The target is the putative mRNA interferase YoeB from Reichenbachiella.

Target sequence: MAILKFSSHAWLDYNHWQKNDLRIKIEIDKLCLSIVETPYEGEGYPQPLAYDLQNIWCRRINMEHRLIYRIHKGWIEILQCRLHY

Starting minibinder: MKLKNAHPFTKEDAEEIWKLLQLRESDDHVVVIVKRKGKTTVFEFDSAEELEEFVKELFKLLAKQ

Computed backbone of the complex, before any changes:
């Protein structure tokens, strides 16, 4: 079992994609499944966002947009899924 | 979210979700992903109240086992 929570910001981003570009929404869904299975590796070129950030990571949705997430004990927090952080 | 009698959750899963509900601040959107026996099942909740109702029903179903 995996638990994934969208912050208010990330939820607005996600809804934007669901309304405006379903291809990007589908890519985010794919990345989320990869993240919960292997938080530190897998699809989208996972990288730490910066040194000493609170376990915050980034994966590429496409050339313009990134999926930003934080890894917690027992759950994943989706922080942003629109634009580059 | 409607929970069926043939659900993928264990008692331990229900306890873990319940624990998260107690520790969280306001968070409107939670996705629970269960991957068991080659199946992936996704449960999406629009509010903390919806997730809480779901977990209460889940405990009720688990108690019948």
């Amino acid at each position: 079992m995996a638990i994934l929570k969208f912050s208010s910001h990330a939820w607005l981003d996600y809804n934007h994609w669901q309304k405006n570009d379903l291809r990007i929404k589908i890519e985010i869904d794919k990345l989320c499944l990869s993240i919960v299975e292997t938080p530190y590796e897998g699809e989208g070129y996972p990288q730490p966002l910066a040194y000493d950030l609170q376990n915050i990571w980034c994966r590429r949705i496409n050339m313009e947009h990134r999926l930003i997430y934080r890894i917690h004990k027992g759950w994943i927090e989706i922080l942003q899924c629109r634009l580059h952080y | 979210m409607k929970l069926k009698n043939a659900h993928p959750f264990t008692k331990e899963d229900a306890e873990e979700i319940w624990k998260l509900l107690q520790l969280r601040e306001s968070d409107d959107h939670v996705v629970v992903i269960v991957k068991r026996k080659g199946k992936t099942t996704v449960f999406e909740f629009d509010s903390a109240e919806e997730l809480e109702e779901f977990v209460k029903e889940l405990f009720k179903l688990l108690a019948k086992q």

All structures and changes in binding described here are computed predictions, not measurements.

## Mutant 1

What does Phe9Gln/Leu20Ile do to the starting binder?

Prediction: The modelled interaction gets much weaker, so the start remains the parent, the best design so far. Binder Phe9, in a loop, rests against target Met1, while Leu20, in the first helix, meets target Ile3 and Trp75. The mutant cannot be placed reliably, but a polar glutamine and a β-branched isoleucine may fit these nonpolar patches poorly.

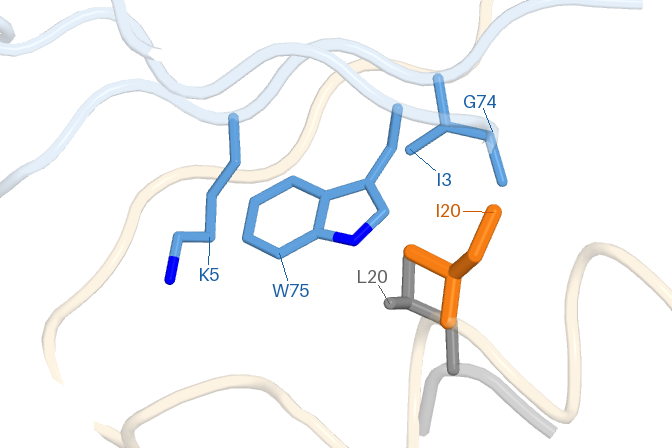
Leu20Ile is shown near target Ile3 and Trp75, with the old side chain gray, the new one orange and target residues blue. Each close-up shows one of several predicted models, with close polar atoms joined by dashes; the text counts only contacts that most of the models share.

## Mutant 2

How does Phe9Met/Glu44Asn compare with the parent?

Prediction: Expected affinity is essentially unchanged, and the parent stays. Binder position 9 loses its steady contact with target Met1, and position 44, on the second strand, stops grazing target Trp11. Methionine may preserve enough hydrophobic character to stand in for phenylalanine.

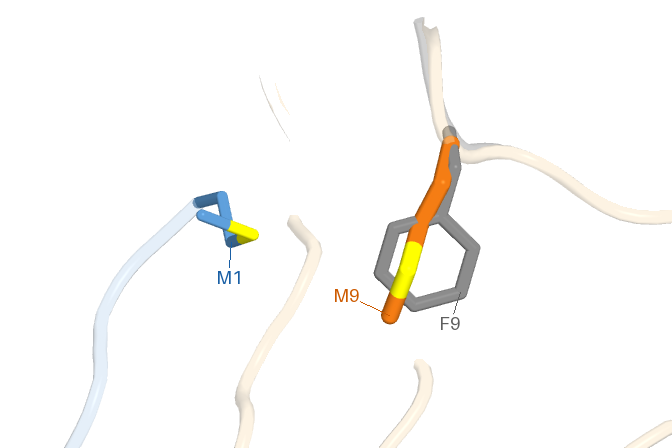
Phe9Met is shown with target Met1.

## Mutant 3

What follows from Ile17Phe/Val30Met?

Prediction: This is expected to be a far weaker binder and is dropped. In the parent, helical Ile17 touches target Met1, and Val30, on the first strand, skims target Ile3, Leu4 and Lys5. Larger side chains might crowd this area, though the mutant's placement is uncertain.

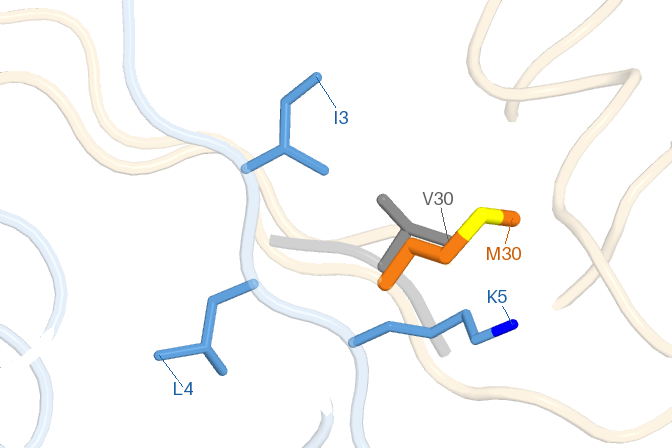
Val30Met appears beside target Ile3, Leu4 and Lys5.

## Mutant 4

How does Phe9Tyr/Arg24Glu fare?

Prediction: The pair is expected to reduce affinity and is not kept. It adds a hydroxyl to the ring beside target Met1 and reverses the charge of a loop residue that brushes target Lys5. Glutamate might seem to suit that lysine, and without a dependable structure the loss remains unexplained.

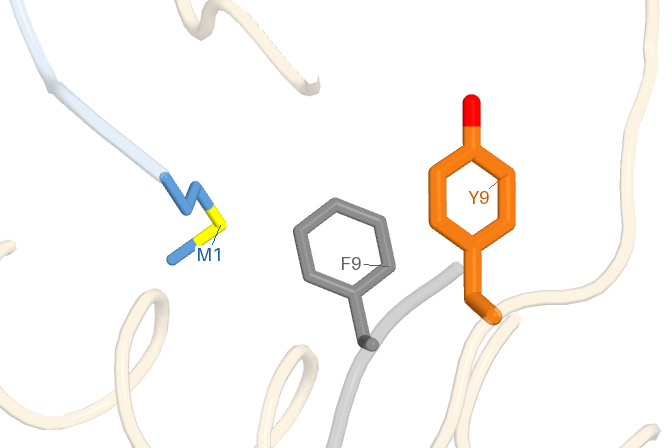
Phe9Tyr is drawn with target Met1.

## Mutant 5

What is the effect of Leu23Tyr/Glu44Asn?

Prediction: The modelled interaction gets stronger, and this mutant becomes the parent. Binder position 23, in the first helix, has no consistent target contact before or after, and position 44 gives up its faint touch on target Trp11. The contacts do not explain the gain.

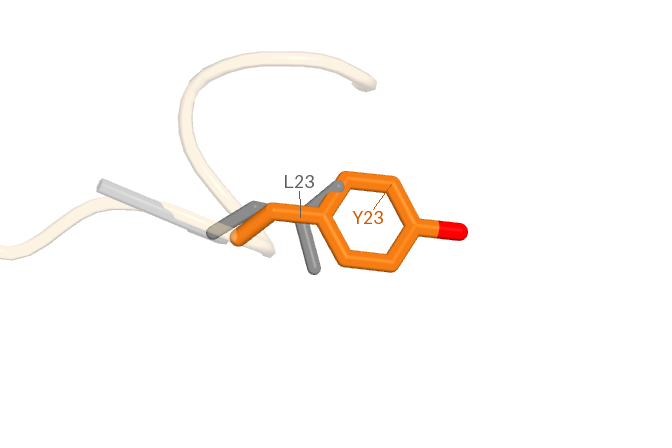
Leu23Tyr is shown with no target residue close enough to draw.

## Mutant 6

What happens with His29Met/Glu49Lys?

Prediction: A weaker binder is expected, so the parent stands. Its His29, on the first strand, makes a backbone hydrogen bond with target Phe6 and leans on target Trp11, while Glu49, in the second helix, has no regular target partner. Losing the histidine ring may matter, but the mutant's position is too uncertain to tell.

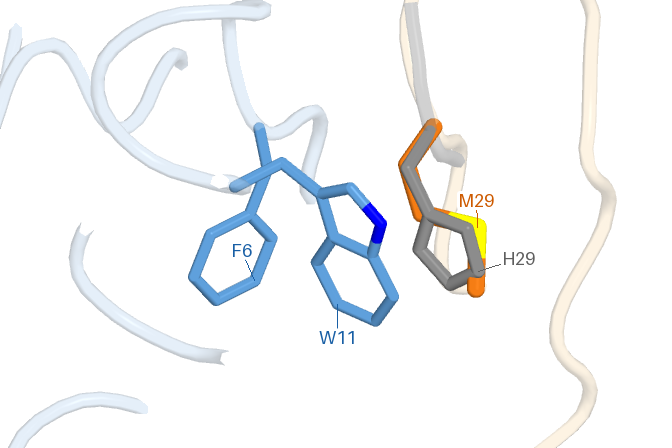
His29Met appears with target Phe6 and Trp11.

## Mutant 7

How does Arg24Phe/His29Lys change the design?

Prediction: These edits are expected to enhance affinity, and both pass into the new parent. Where binder Arg24 only brushes target Lys5, Phe24 lies against target Ile3, Lys5 and Trp75, although binder Leu20 loses touch with target Ile3. Binder Lys29 keeps the backbone bond to target Phe6 and the contact with target Trp11. The new ring plausibly helps by covering nonpolar surface, but neither edit is tested alone.

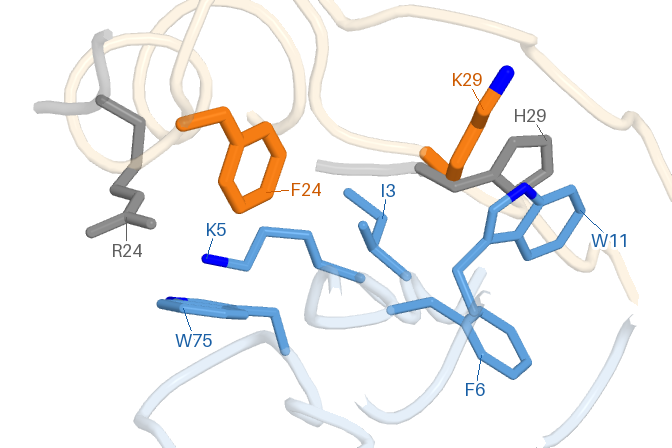
Arg24Phe/His29Lys is shown among target Ile3, Lys5, Phe6, Trp11 and Trp75.

## Mutant 8

What does Ile17Tyr/Leu20Trp do?

Prediction: The modelled interaction weakens sharply, and the edits are discarded. Binder Tyr17 reaches target Ile3 as well as Met1, and binder Trp20 extends beyond target Trp75 to Lys73 and Gly74. However, binder Glu16 and Val32 both lose target Met1, suggesting that the bulky rings disturb the fit around it.

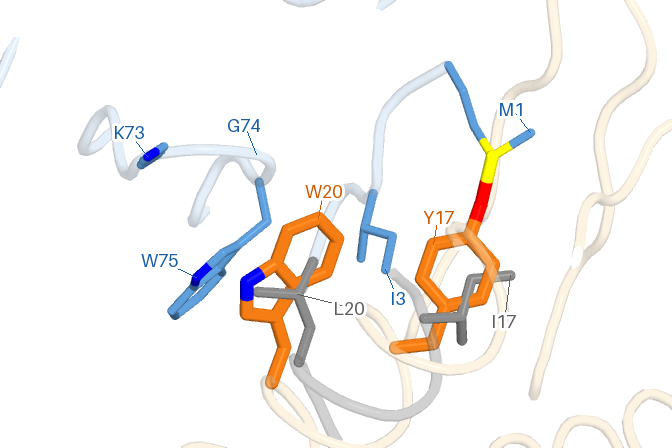
Ile17Tyr/Leu20Trp is drawn with target Met1, Ile3, Lys73, Gly74 and Trp75.

## Mutant 9

How does Lys29His/Lys35Gln compare?

Prediction: It is expected to be a stronger binder and takes over as the parent. The restored His29 keeps the backbone bond and now nestles against both Phe6 and Trp11 of the target. Farther along the strand, binder position 35 trades a salt bridge with target Glu37 for a hydrogen bond and close packing. A snugger fit at either site could account for the gain.

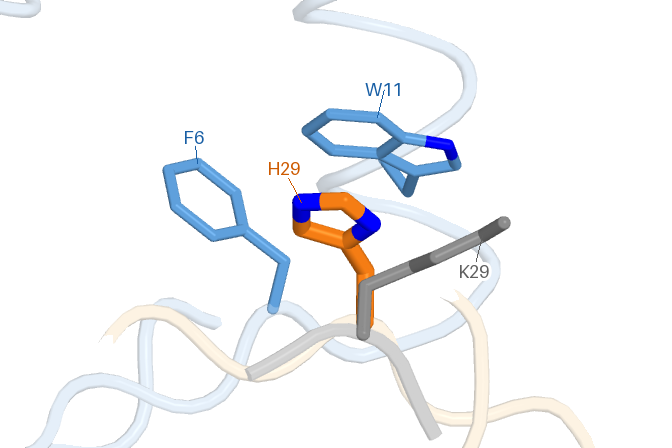
Lys29His appears beside target Phe6 and Trp11.

## Mutant 10

What results from Phe9Ser/Val31Leu?

Prediction: The pair is expected to reduce affinity greatly, leaving the parent in place. The binder's small, polar Ser9 lets go of target Met1. Binder Leu31 retains its backbone bond to target Leu4 and its contact with target Phe6, and now also presses against that leucine. Lost hydrophobic cover, crowding on the strand or both may be responsible.

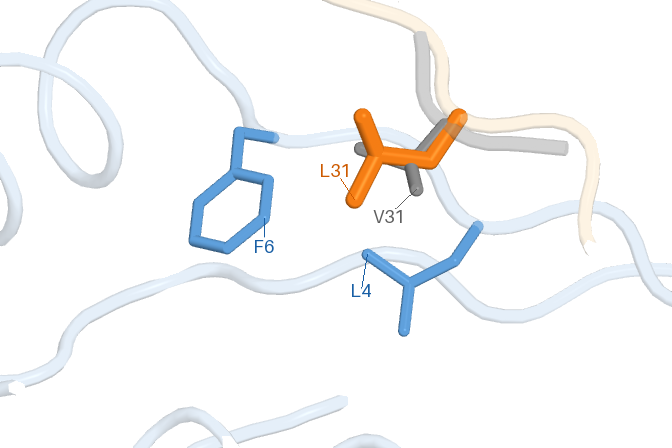
Val31Leu is shown with target Leu4 and Phe6.

## Mutant 11

How does the binder respond to Val32Trp/Ile33Lys?

Prediction: Its modelled interaction gets far weaker, and neither edit is kept. The parent's Val32 adjoins target Met1, while its Ile33 forms a backbone bond with target Ala2 and touches Leu33 on a target helix. No reliable arrangement emerges for the mutant, whose added bulk and charge probably suit this hydrophobic stretch poorly.

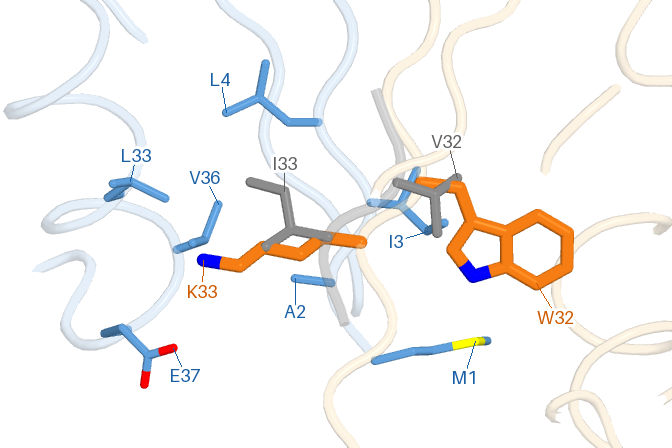
Val32Trp/Ile33Lys is drawn with target residues including Met1, Ala2, Leu33 and Val36.

## Mutant 12

What is the effect of Phe9Ser/Leu20Ser?

Prediction: A much weaker binder is expected, so the parent is retained. Binder Ser9 again loses target Met1, and binder Ser20 gives up target Trp75, merely grazing target Ile3. The serines seem too small and polar to cover these surfaces.

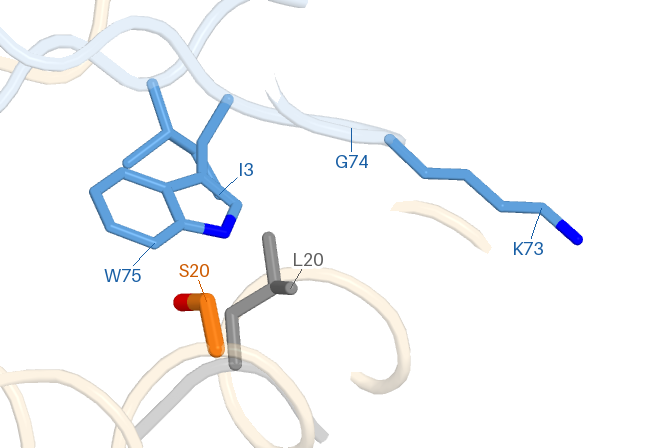
Leu20Ser appears near target Ile3, Lys73, Gly74 and Trp75.

## Mutant 13

What happens with Phe9Tyr/Ile17Glu?

Prediction: The edits are expected to reduce affinity steeply and are set aside. Both replace binder residues that flank target Met1. The mutant's own placement is unresolved, but burying a carboxylate and a hydroxyl beside that nonpolar side chain would likely be costly.

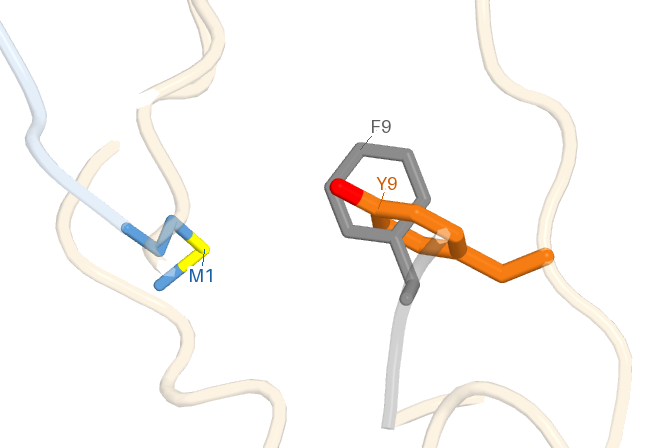
Phe9Tyr is shown with target Met1, with the mutant laid onto the parent's pose.

## Mutant 14

How does Phe24Asn/His29Trp fare?

Prediction: The modelled interaction becomes much weaker, and the parent stays. Binder Asn24 hydrogen-bonds to target Lys5 but lacks phenylalanine's broad contact with target Ile3, Lys5 and Trp75. Binder Tyr23, which touches target Trp75 in this parent, loses it, though binder Leu20 regains target Ile3. Binder Trp29 still meets target Trp11 but holds target Phe6 only through the backbone. Lost aromatic packing is a likely cause.

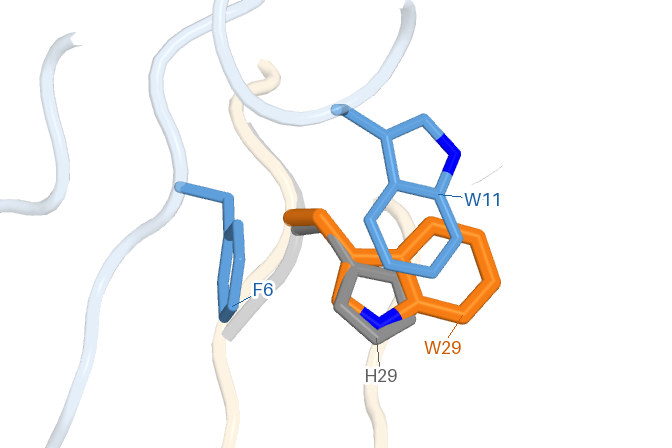
His29Trp is drawn beside target Phe6 and Trp11.

## Mutant 15

What follows from His29Met/Gln35Val?

Prediction: This mutant is expected to be a far weaker binder and is not adopted. Binder Met29 preserves histidine's contacts with target Phe6 and Trp11, whereas binder Val35 loses both the hydrogen bond and the packing with target Glu37. That suggests position 35 matters, although Met29 also accompanies the decline in mutant 6.

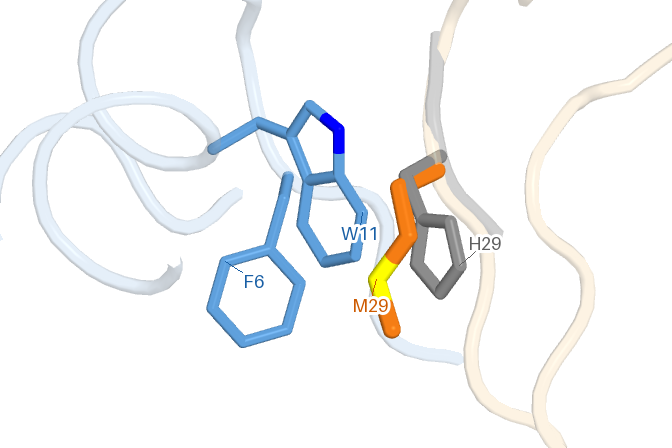
His29Met is shown near target Phe6 and Trp11.

## Mutant 16

What does Val31Met/Ile33Thr do?

Prediction: It is expected to reduce affinity greatly, so the parent is unchanged. Both backbone bonds survive, but binder Met31 shifts its packing from target Phe6 to Leu4, and binder Thr33 loses target Leu33. Binder His29 gains a hydrogen bond to target Trp11 but no longer rests on target Phe6. Strand pairing apparently needs well-fitting hydrophobic side chains to support it.

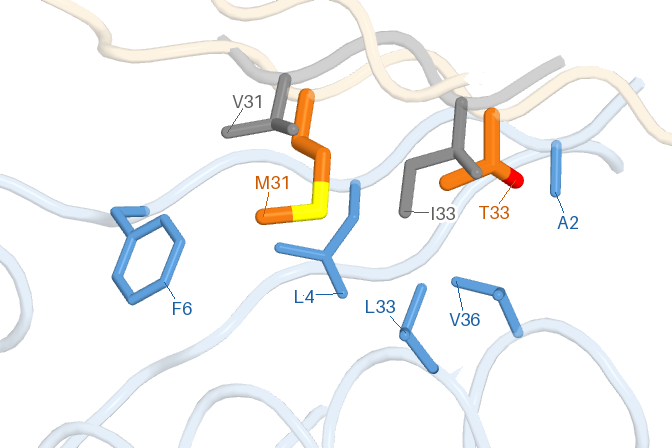
Val31Met/Ile33Thr appears with target Ala2, Leu4, Phe6, Leu33 and Val36.

## What the target favors

The best design is mutant 9, which differs from the start by Leu23Tyr/Arg24Phe/Lys35Gln/Glu44Asn and is expected to be a far stronger binder.

Final sequence: MKLKNAHPFTKEDAEEIWKLLQYFESDDHVVVIVQRKGKTTVFNFDSAEELEEFVKELFKLLAKQ

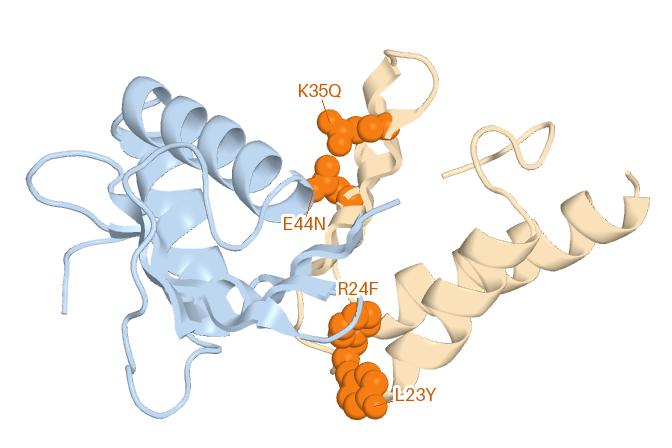
The whole final complex shows the target in pale blue and the binder in pale orange, with side chains that differ from the start as orange spheres.

The predictions favor a binder strand whose positions 29, 31 and 33 pair with the backbone of target Phe6, Leu4 and Ala2. Because the edits come in pairs, individual side-chain preferences are inferences. Histidine suits position 29, against target Phe6 and Trp11, though lysine appears tolerated. Valine at 31 and isoleucine at 33 cover target Phe6 and Leu33, and position 35 favors a polar partner for target Glu37, such as glutamine.

Hydrophobic binder residues Phe9, Ile17 and Val32 surround target Met1, joined by binder Asp13 and Glu16. Binder Leu20 and the aromatic Tyr23 and Phe24 cover target Trp75, with Phe24 also reaching target Ile3 and Lys5. In the adjoining loop, binder Asp27 hydrogen-bonds to target Ser8, and binder Asp28 forms a salt bridge with target Lys5.

The predictions disfavor polar or charged replacements at binder positions 9, 17, 20, 24 and 33, extra bulk at 17, 20 and 30 to 32, methionine or tryptophan at 29, and valine at 35.